# Designing a minibinder for a Nevskiaceae acyl carrier protein

The target was an acyl carrier protein from Nevskiaceae, one of a family of small proteins that hold growing acyl chains during biosynthesis. The site was a largely helical surface where hydrophobic side chains lay among acidic and basic ones.

Target sequence: MSTPTQAEIFEQIKVLLVELFETDPAKITLEAKLYEDLEIDSIDAIDLILKLKDYTGKKVRPEDFKHVRSVNDVVVAVESLFAAVPATPSSPQ

Starting binder, 90 residues: SRRAIEEGIRILEEMFRLAAYEDHREAIDEAIRILERARRAGRLSRAQRQRVRVLTQQIFPYAQYYQDDPEIEREQDRLLGRFIRTIFRR

The two are predicted to dock like this:
């Protein structure tokens, strides 16, 4: 029931990046750019978002990750999902 | 490889069966047709791969955003992730 800290979220994102993409853990910093530094393209990002949806237990809207470019942007987006009210299954808007 | 293409087709066919919206099914069906041609050729061309990539991006919001049944939503999410890893794995 507790909301994770940004540091806890960052550690979970590192685990996911290594598991999904075999990303070199040494390259995974908050400042790292997903595409330019970690070679994670838009299709890879979809797979990551699906895992983050599972991790948070929250419904994800298309705009929640629209402007995400860096690892820190992912941390902030995930933190915002934990702060949001639970989504209802019958309201896609 | 041909095996990966065949597995991708099977995944898309299950996603099609679960899809509730016509636009969702249309995007999946087009991807299936492309992969069936690629299977016969034994490979995905660069153009085919790019078109399948675009279709995958179109499928994502329908699989995730427009499902009323959370159990079906979860299965569509699982299938889509498997499809991406099967077809686009580096």
């Amino acid at each position: 029931m507790s909301t994770p800290t940004q540091a806890e979220i960052f550690e979970q994102i590192k685990v996911l990046l290594v598991e999904l993409f075999e990303t070199d853990p040494a390259k995974i910093t908050l400042e790292a750019k997903l595409y330019e530094d970690l070679e994670i393209d838009s299709i890879d990002a979809i797979d990551l978002i699906l895992k983050l949806k599972d991790y948070t237990g929250k419904k994800v809207r298309p705009e929640d990750f629209k402007h995400v470019r860096s690892v820190n942007d992912v941390v902030v987006a995930v933190e915002s999902l934990f702060a949001a009210v639970p989504a209802t299954p019958s309201s896609p808007q | 490889s041909r095996r990966a293409i065949e597995e991708g087709i099977r995944i898309l066919e299950e996603m099609f069966r679960l899809a509730a919206y016509e636009d969702h099914r249309e995007a999946i069906d087009e991807a299936i047709r492309i992969l069936e041609r690629a299977r016969r050729a034994g490979r995905l061309s660069r153009a085919q791969r790019q078109r399948v990539r675009v279709l995958t991006q179109q499928i994502f919001p329908y699989a995730q955003y427009y499902q009323d049944d959370p159990e079906i939503e979860r299965e569509q999410d699982r299938l889509l992730g498997r499809f991406i890893r099967t077809i686009f794995r580096r």

The binder's third and fourth helices faced target Ile43, Ile46, Ile49 and Leu50, with target Asp41, Asp47, Lys53 and Lys59 nearby. Each step made one or more substitutions in the incumbent, the best design so far, and was compared with it. All structures and binding effects described here were computed, and none was measured.

## Helix 3 and the end of helix 4

Step 1 changed binder Tyr65 to Lys. The helix 3 tyrosine had only grazed target Gln93. The substitution was predicted to improve binding and was carried forward. Lys65 found no steady partner, and binder Arg90 lost its hydrogen bond to the backbone of target Glu39 and its salt bridge with target Asp44. These contacts did not explain the gain.

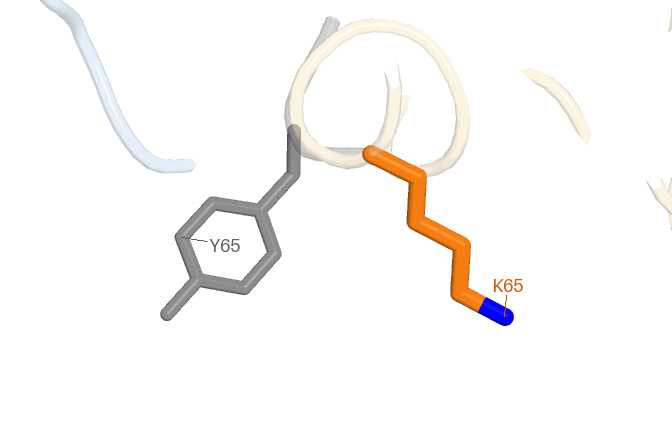
Binder Tyr65 to Lys, with the old binder laid onto the new pose, the old side chain gray and the new one orange; target residues, blue in close-ups, are too distant to appear here. The close-ups each come from a single predicted structure, whose polar contacts are dashed; the text follows the consensus of the predictions, so the two can differ.

In step 2, binder Gln57, a helix 3 residue hydrogen-bonded to target Ser42, became Glu. The variant underperformed in silico and was dropped. Glu57 kept the hydrogen bond, but binder Arg85 no longer rested against target Asp47, nor binder Arg89 against target Phe21. The cost may have come from this loosening of helix 4.

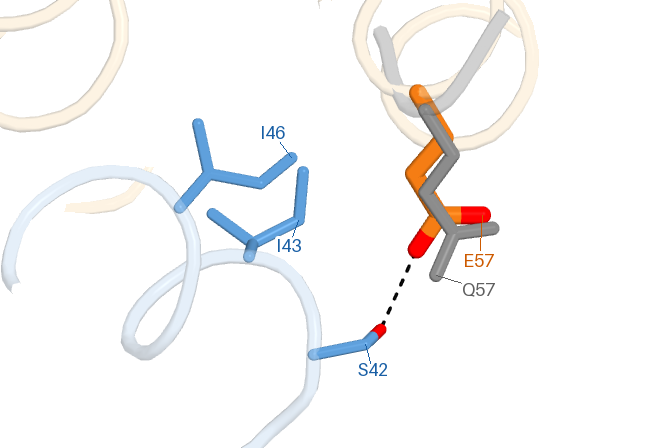
Binder Gln57 to Glu, beside target Ser42, Ile43 and Ile46.

Step 3 took binder Phe88 to Thr, replacing a helix 4 ring that lay against target Ile43. This was predicted to impair binding severely, and the incumbent stayed. The complex could not be modelled with confidence. A short, polar threonine probably could not cover the isoleucine as the broad hydrophobic ring had.

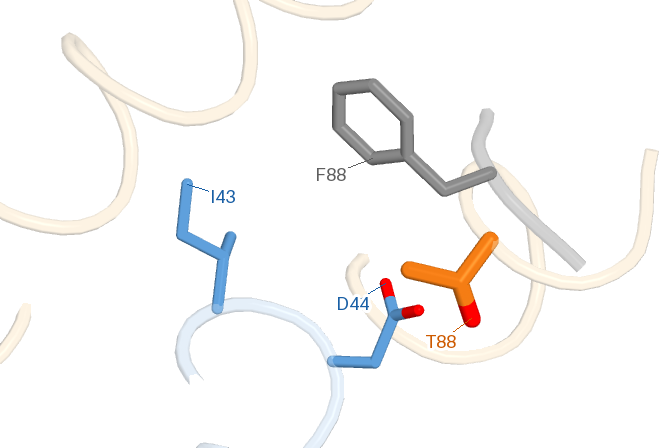
Binder Phe88 to Thr, near target Ile43 and Asp44.

Binder Pro61, in helix 3, touched target Pro62, and step 4 changed it to Tyr. The variant outperformed in silico and became the incumbent. Tyr61 kept that contact, while new packing appeared between binder Gln57 and target Ile43, binder Gln64 and target Pro62, and binder Glu73 and target Lys53. Aromatic rings stack well on proline, and removing a proline may also have let the helix settle closer.

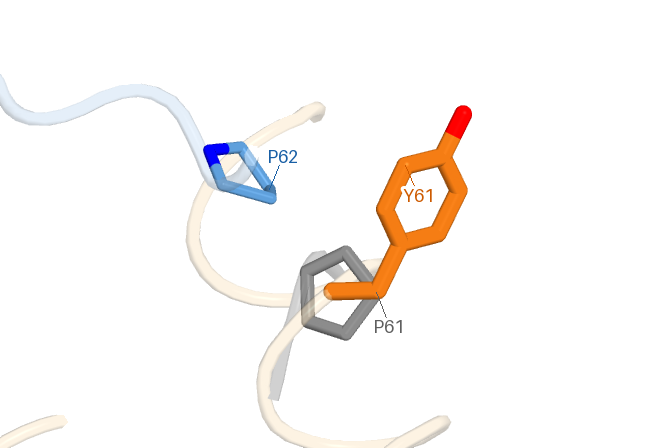
Binder Pro61 to Tyr, next to target Pro62.

## The outer helices and the face of helix 3

Step 5 changed binder Glu13 to Gln in helix 1, where the glutamate had no lasting contact with the target. Predicted binding was essentially unchanged, so Glu13 stayed. The glutamine was equally unengaged, as might be expected away from the interface.

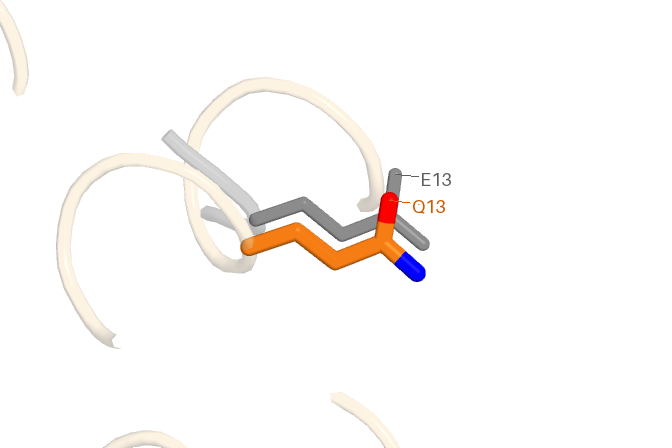
Binder Glu13 to Gln, with no target residue close enough to draw.

Step 6 combined binder His24 to Leu, Thr56 to Val and Gln57 to Glu. His24, in helix 2, had no steady target partner; Thr56 and Gln57 both leaned on target Ile43, and Gln57 also bonded to target Ser42. Together they were predicted to impair binding and were discarded. Leu24 remained uninvolved, Val56 still met Ile43, and binder Ile84 gained contact with target Asp47. Glu57 shifted to target Ile46, giving up Ser42 and Ile43. That shift may have mattered, but no single substitution could be blamed.

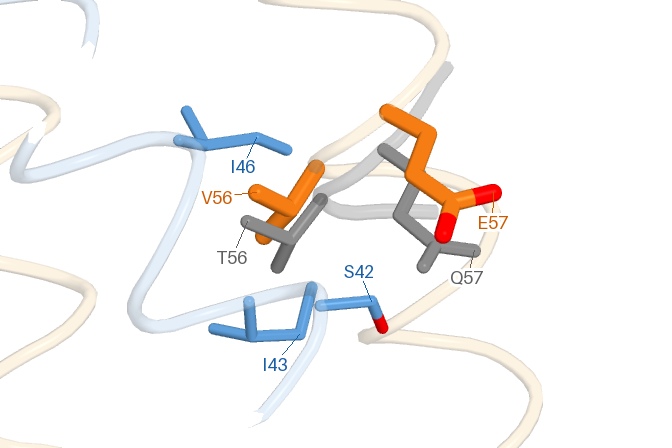
Binder Gln57 to Glu and Thr56 to Val, with target Ser42, Ile43 and Ile46.

## Around target Lys53

In step 7, binder Asp77 became Glu. This helix 4 aspartate nestled against target Leu50 and Lys53 and formed a salt bridge with the lysine. The variant underperformed by a wide margin in silico and was rejected. Glu77 retained all of those contacts, though binder Glu73 stopped packing against Lys53. The extra methylene may have crowded a snug spot, but the contacts hardly accounted for so large a loss.

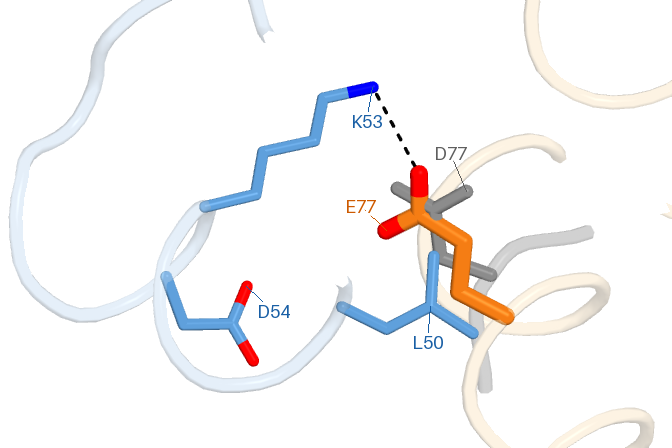
Binder Asp77 to Glu, among target Leu50, Lys53 and Asp54.

Step 8 changed binder Tyr61 to Asn, Arg74 to Leu and Asp77 to Met. Tyr61 had rested on target Pro62, Arg74 in helix 4 had paired with target Asp54, and Asp77 had engaged target Leu50 and Lys53. The set was predicted to impair binding greatly and was not kept. No reliable arrangement of the complex emerged. Removing an aromatic contact along with complementary charges was a plausible cause, though their shares were unknown.

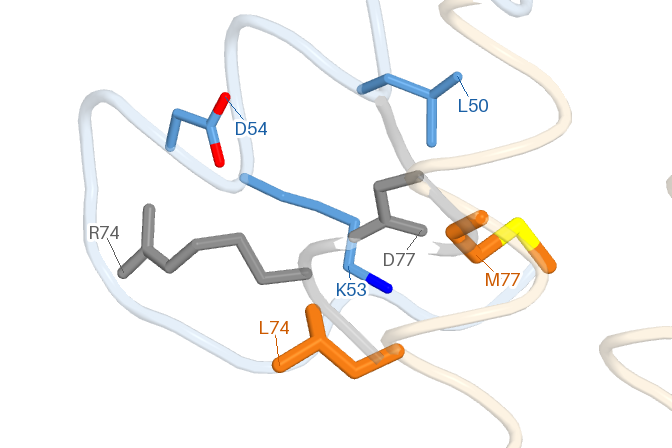
Binder Asp77 to Met and Arg74 to Leu, with target Leu50, Lys53 and Asp54.

Step 9 brought binder Gln57 to Arg, Gln67 to Glu and Glu73 to Gln. Gln57 had contacted target Ser42 and Ile43, Gln67 in a loop had made a backbone hydrogen bond with target Lys59, and Glu73 in helix 4 had formed salt bridges with target Lys53 and Lys59. This design underperformed the incumbent in silico and was set aside. Arg57 kept only Ile43, Glu67 had no steady partner, and Gln73 offered just a hydrogen bond to Lys53. The combined loss of polar pairings probably contributed.

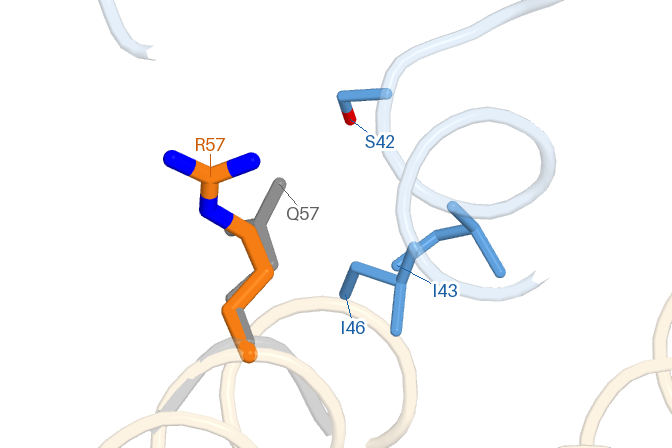
Binder Gln57 to Arg, beside target Ser42, Ile43 and Ile46.

## The hydrophobic face of helix 4 and the loops

Step 10 changed binder Leu80 to Ala, Phe88 to Met and Arg90 to Met. Leu80 had covered target Leu50 and Phe88 target Ile43, while the terminal Arg90 had no stable contact. A steep impairment of binding was predicted, leaving the incumbent in place. The model gave no trustworthy placement for the binder. Thinning the hydrophobic face was the likely reason, consistent with step 3, although the substitutions were not separated.

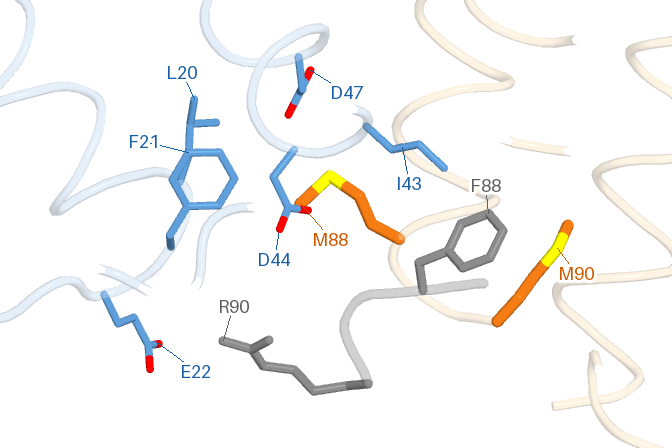
Binder Phe88 to Met and Arg90 to Met, near target Leu20, Phe21, Glu22, Ile43, Asp44 and Asp47.

Binder Asp69, a loop residue with no steady hold on the target, became Asn in step 11. The variant performed on a par with the incumbent in silico and was not adopted. Asn69 also made no lasting contact, suggesting that this charge mattered little.

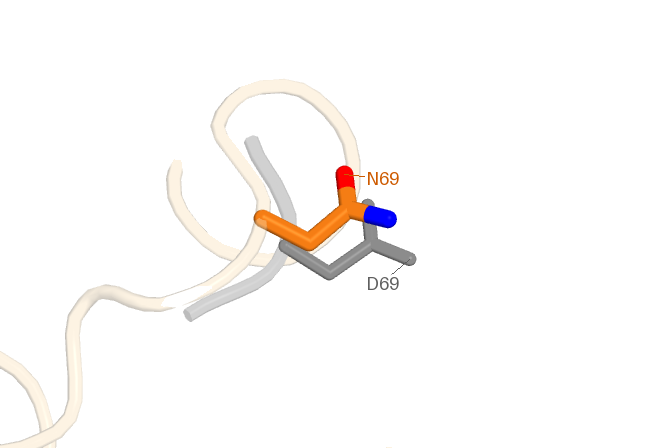
Binder Asp69 to Asn, with no target residue within drawing range.

Step 12 joined binder Gln64 to Leu, Leu80 to Trp and Ile84 to Val. Gln64, in helix 3, had hydrogen-bonded to target Lys53 and touched target Pro62; Leu80 had met target Leu50, and Ile84 target Ile43 and Ile46. The design underperformed badly in silico and was rejected. Leu64 kept Pro62 but lost the hydrogen bond, Trp80 lay on Ile46 instead of Leu50, and Val84 kept its partners. Binder Gln57 left Ile43, and binder Arg85 drew away from the like-charged target Lys51. The lost bond and the bulky ring may both have disturbed the fit.

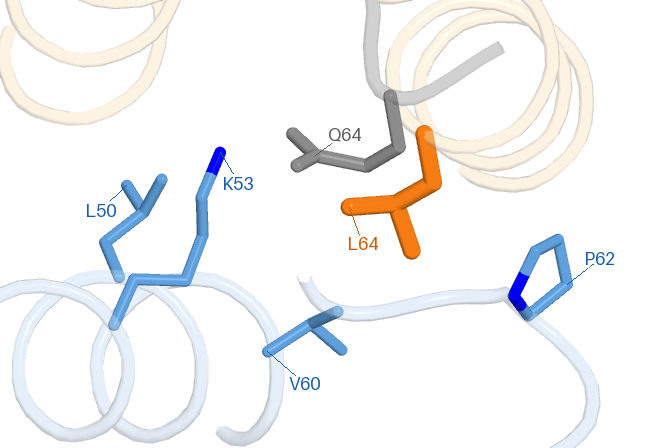
Binder Gln64 to Leu, with target Leu50, Lys53, Val60 and Pro62.

## Arginines at the rim

In step 13, binder Arg89 became Trp. At the end of helix 4, the arginine had brushed target Leu20, Phe21 and Asp44. The substitution was predicted to impair binding, so Arg89 remained. Trp89 did settle against Leu20, but a flexible positive side chain may have suited this acidic neighborhood better.

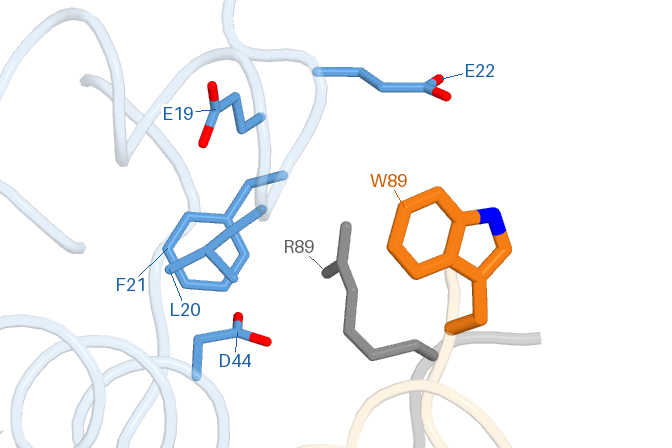
Binder Arg89 to Trp, near target Glu19, Leu20, Phe21, Glu22 and Asp44.

Step 14 changed binder Arg53 to Tyr. This helix 3 arginine had formed a salt bridge with target Asp41 while lying against target Ile43. The variant underperformed in silico and was dropped. Tyr53 kept Ile43 but could not supply the salt bridge, and binder Gln57 moved from target Ser42 and Ile43 to Ile46. Arginine probably fitted because it offered both a hydrocarbon stem and a charged tip.

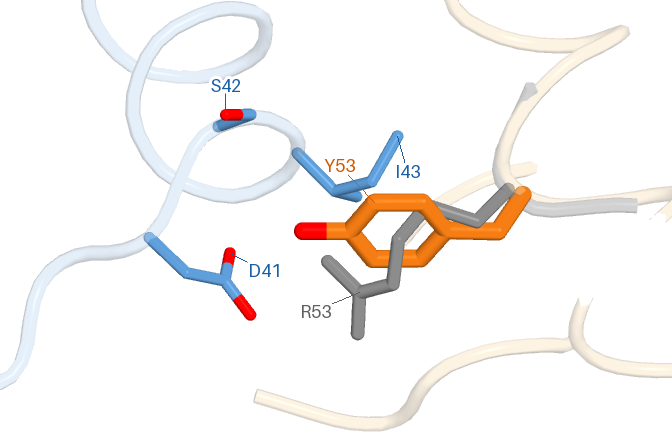
Binder Arg53 to Tyr, beside target Asp41, Ser42 and Ile43.

Step 15 took binder Arg90, still without a steady target partner, to Trp. Binding was predicted to be impaired, and the arginine stayed. Trp90 was just as unattached, so direct contacts gave no explanation. A longer-range attraction to the acidic target may have been lost.

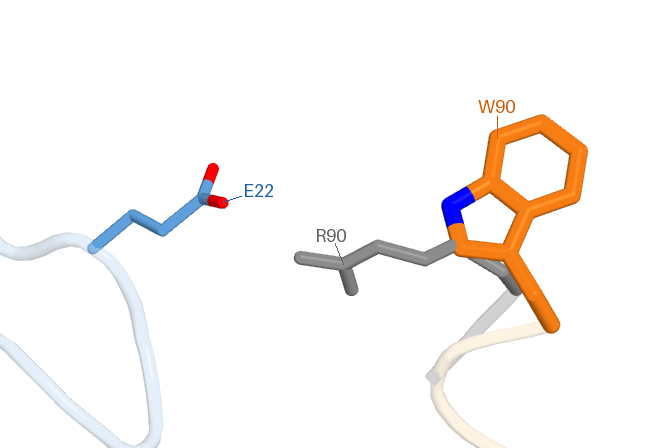
Binder Arg90 to Trp, near target Glu22.

## Along helices 2, 3 and 4

Step 16 combined binder His24 to Leu, Gln57 to Glu and Ala63 to Ile. Neither His24 nor Ala63, in helix 3, had engaged the target steadily, whereas Gln57 had contacted target Ser42 and Ile43. The combination outperformed in silico, and all three substitutions entered the incumbent. Leu24 stayed clear of the target, Glu57 kept both partners and added target Ile46, and Ile63 lightly touched target Lys59. Binder Gln64 gained a backbone hydrogen bond with Lys59, while binder Glu73 stopped packing against target Lys53.

Helix 3 may have seated more fully, but no one substitution could take the credit. Given steps 2 and 6, the value of Glu57 seemed to depend on its surroundings.

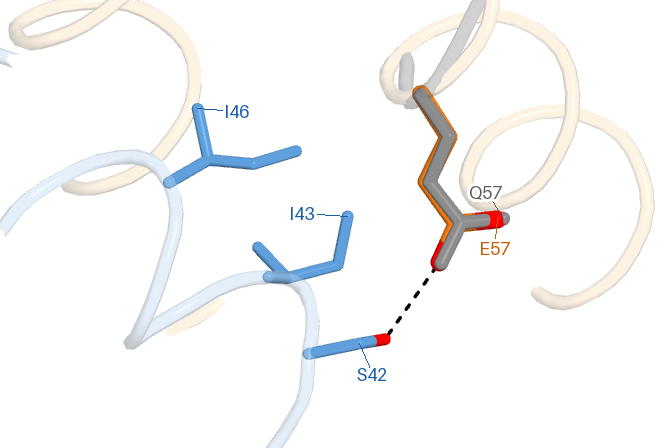
Binder Gln57 to Glu, with target Ser42, Ile43 and Ile46.

In step 17, binder Gly81 became Pro. The glycine, within helix 4, had only skimmed target Asp47 and Leu50. This was predicted to impair binding and was not retained. Pro81 pressed against Leu50, and binder Gln67 bonded to the backbone of target Val60. However, binder Glu57 left target Ile46, and target Lys59 lost its backbone hydrogen bond with binder Gln64 and its salt bridge with binder Glu73. Proline probably distorted the helix and shifted the interface.

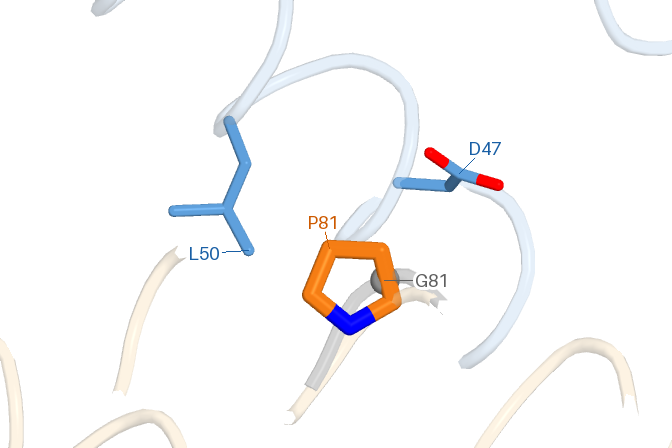
Binder Gly81 to Pro, beside target Asp47 and Leu50.

Step 18 changed binder Arg82 to Glu at a helix 4 position lacking steady target contact. The charge reversal left predicted binding about level, and the incumbent stood. Glu82 likewise had no partner, and binder Glu57 lost its contact with target Ile43 at no evident cost.

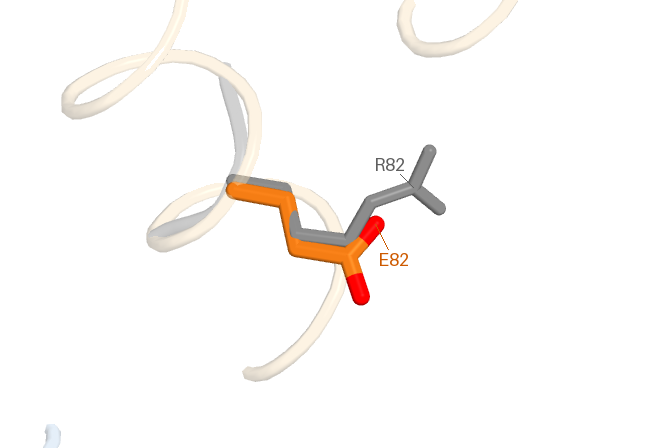
Binder Arg82 to Glu, with no target residue near enough to show.

## The whole interface

The best design came from step 16 and carried binder His24 to Leu, Gln57 to Glu, Pro61 to Tyr, Ala63 to Ile and Tyr65 to Lys. It far outperformed the starting design in silico, with a confidently modelled interface.

Final binder: SRRAIEEGIRILEEMFRLAAYEDLREAIDEAIRILERARRAGRLSRAQRQRVRVLTEQIFYYIQKYQDDPEIEREQDRLLGRFIRTIFRR

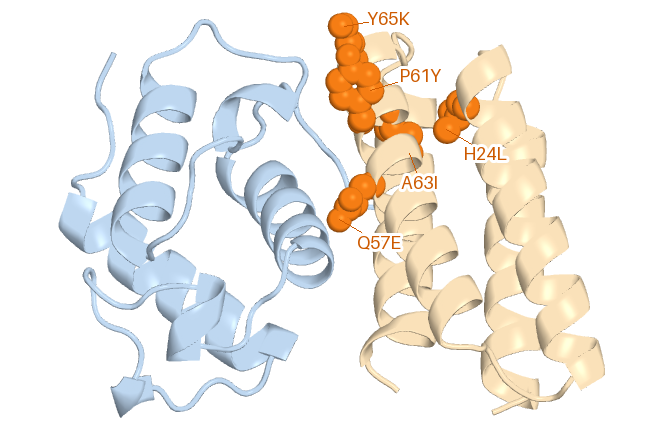
The final complex, with the target pale blue, the binder pale orange and the side chains that differ from the start shown as orange spheres.

The predictions favored a well-fitted hydrophobic center. Binder Phe60, Leu80, Ile84 and Phe88, helped by Thr56, covered target Ile43, Ile46, Ile49 and Leu50, although Phe60 was never varied. A large hydrophobic side chain at binder position 88 appeared especially important, and tyrosine at binder position 61 was preferred over proline beside target Pro62.

Around that center, the predictions favored matched polar groups: binder Arg53 for target Asp41, a hydrogen-bonding side chain at binder position 57 for target Ser42, and binder Gln64, Glu73 and the short Asp77 for target Lys53, with Gln64 and Glu73 also reaching target Lys59. In the best design, binder Arg85 and Arg89 paired with target Asp47, and Arg89 also met target Leu20 and Phe21.

The predictions argued against shrinking binder Phe88, lengthening Asp77, replacing the rim arginines at 53, 89 and 90 with aromatic rings, or putting proline at position 81. The substitutions tried at binder positions 13, 69 and 82, which lacked steady target contact, made little computed difference.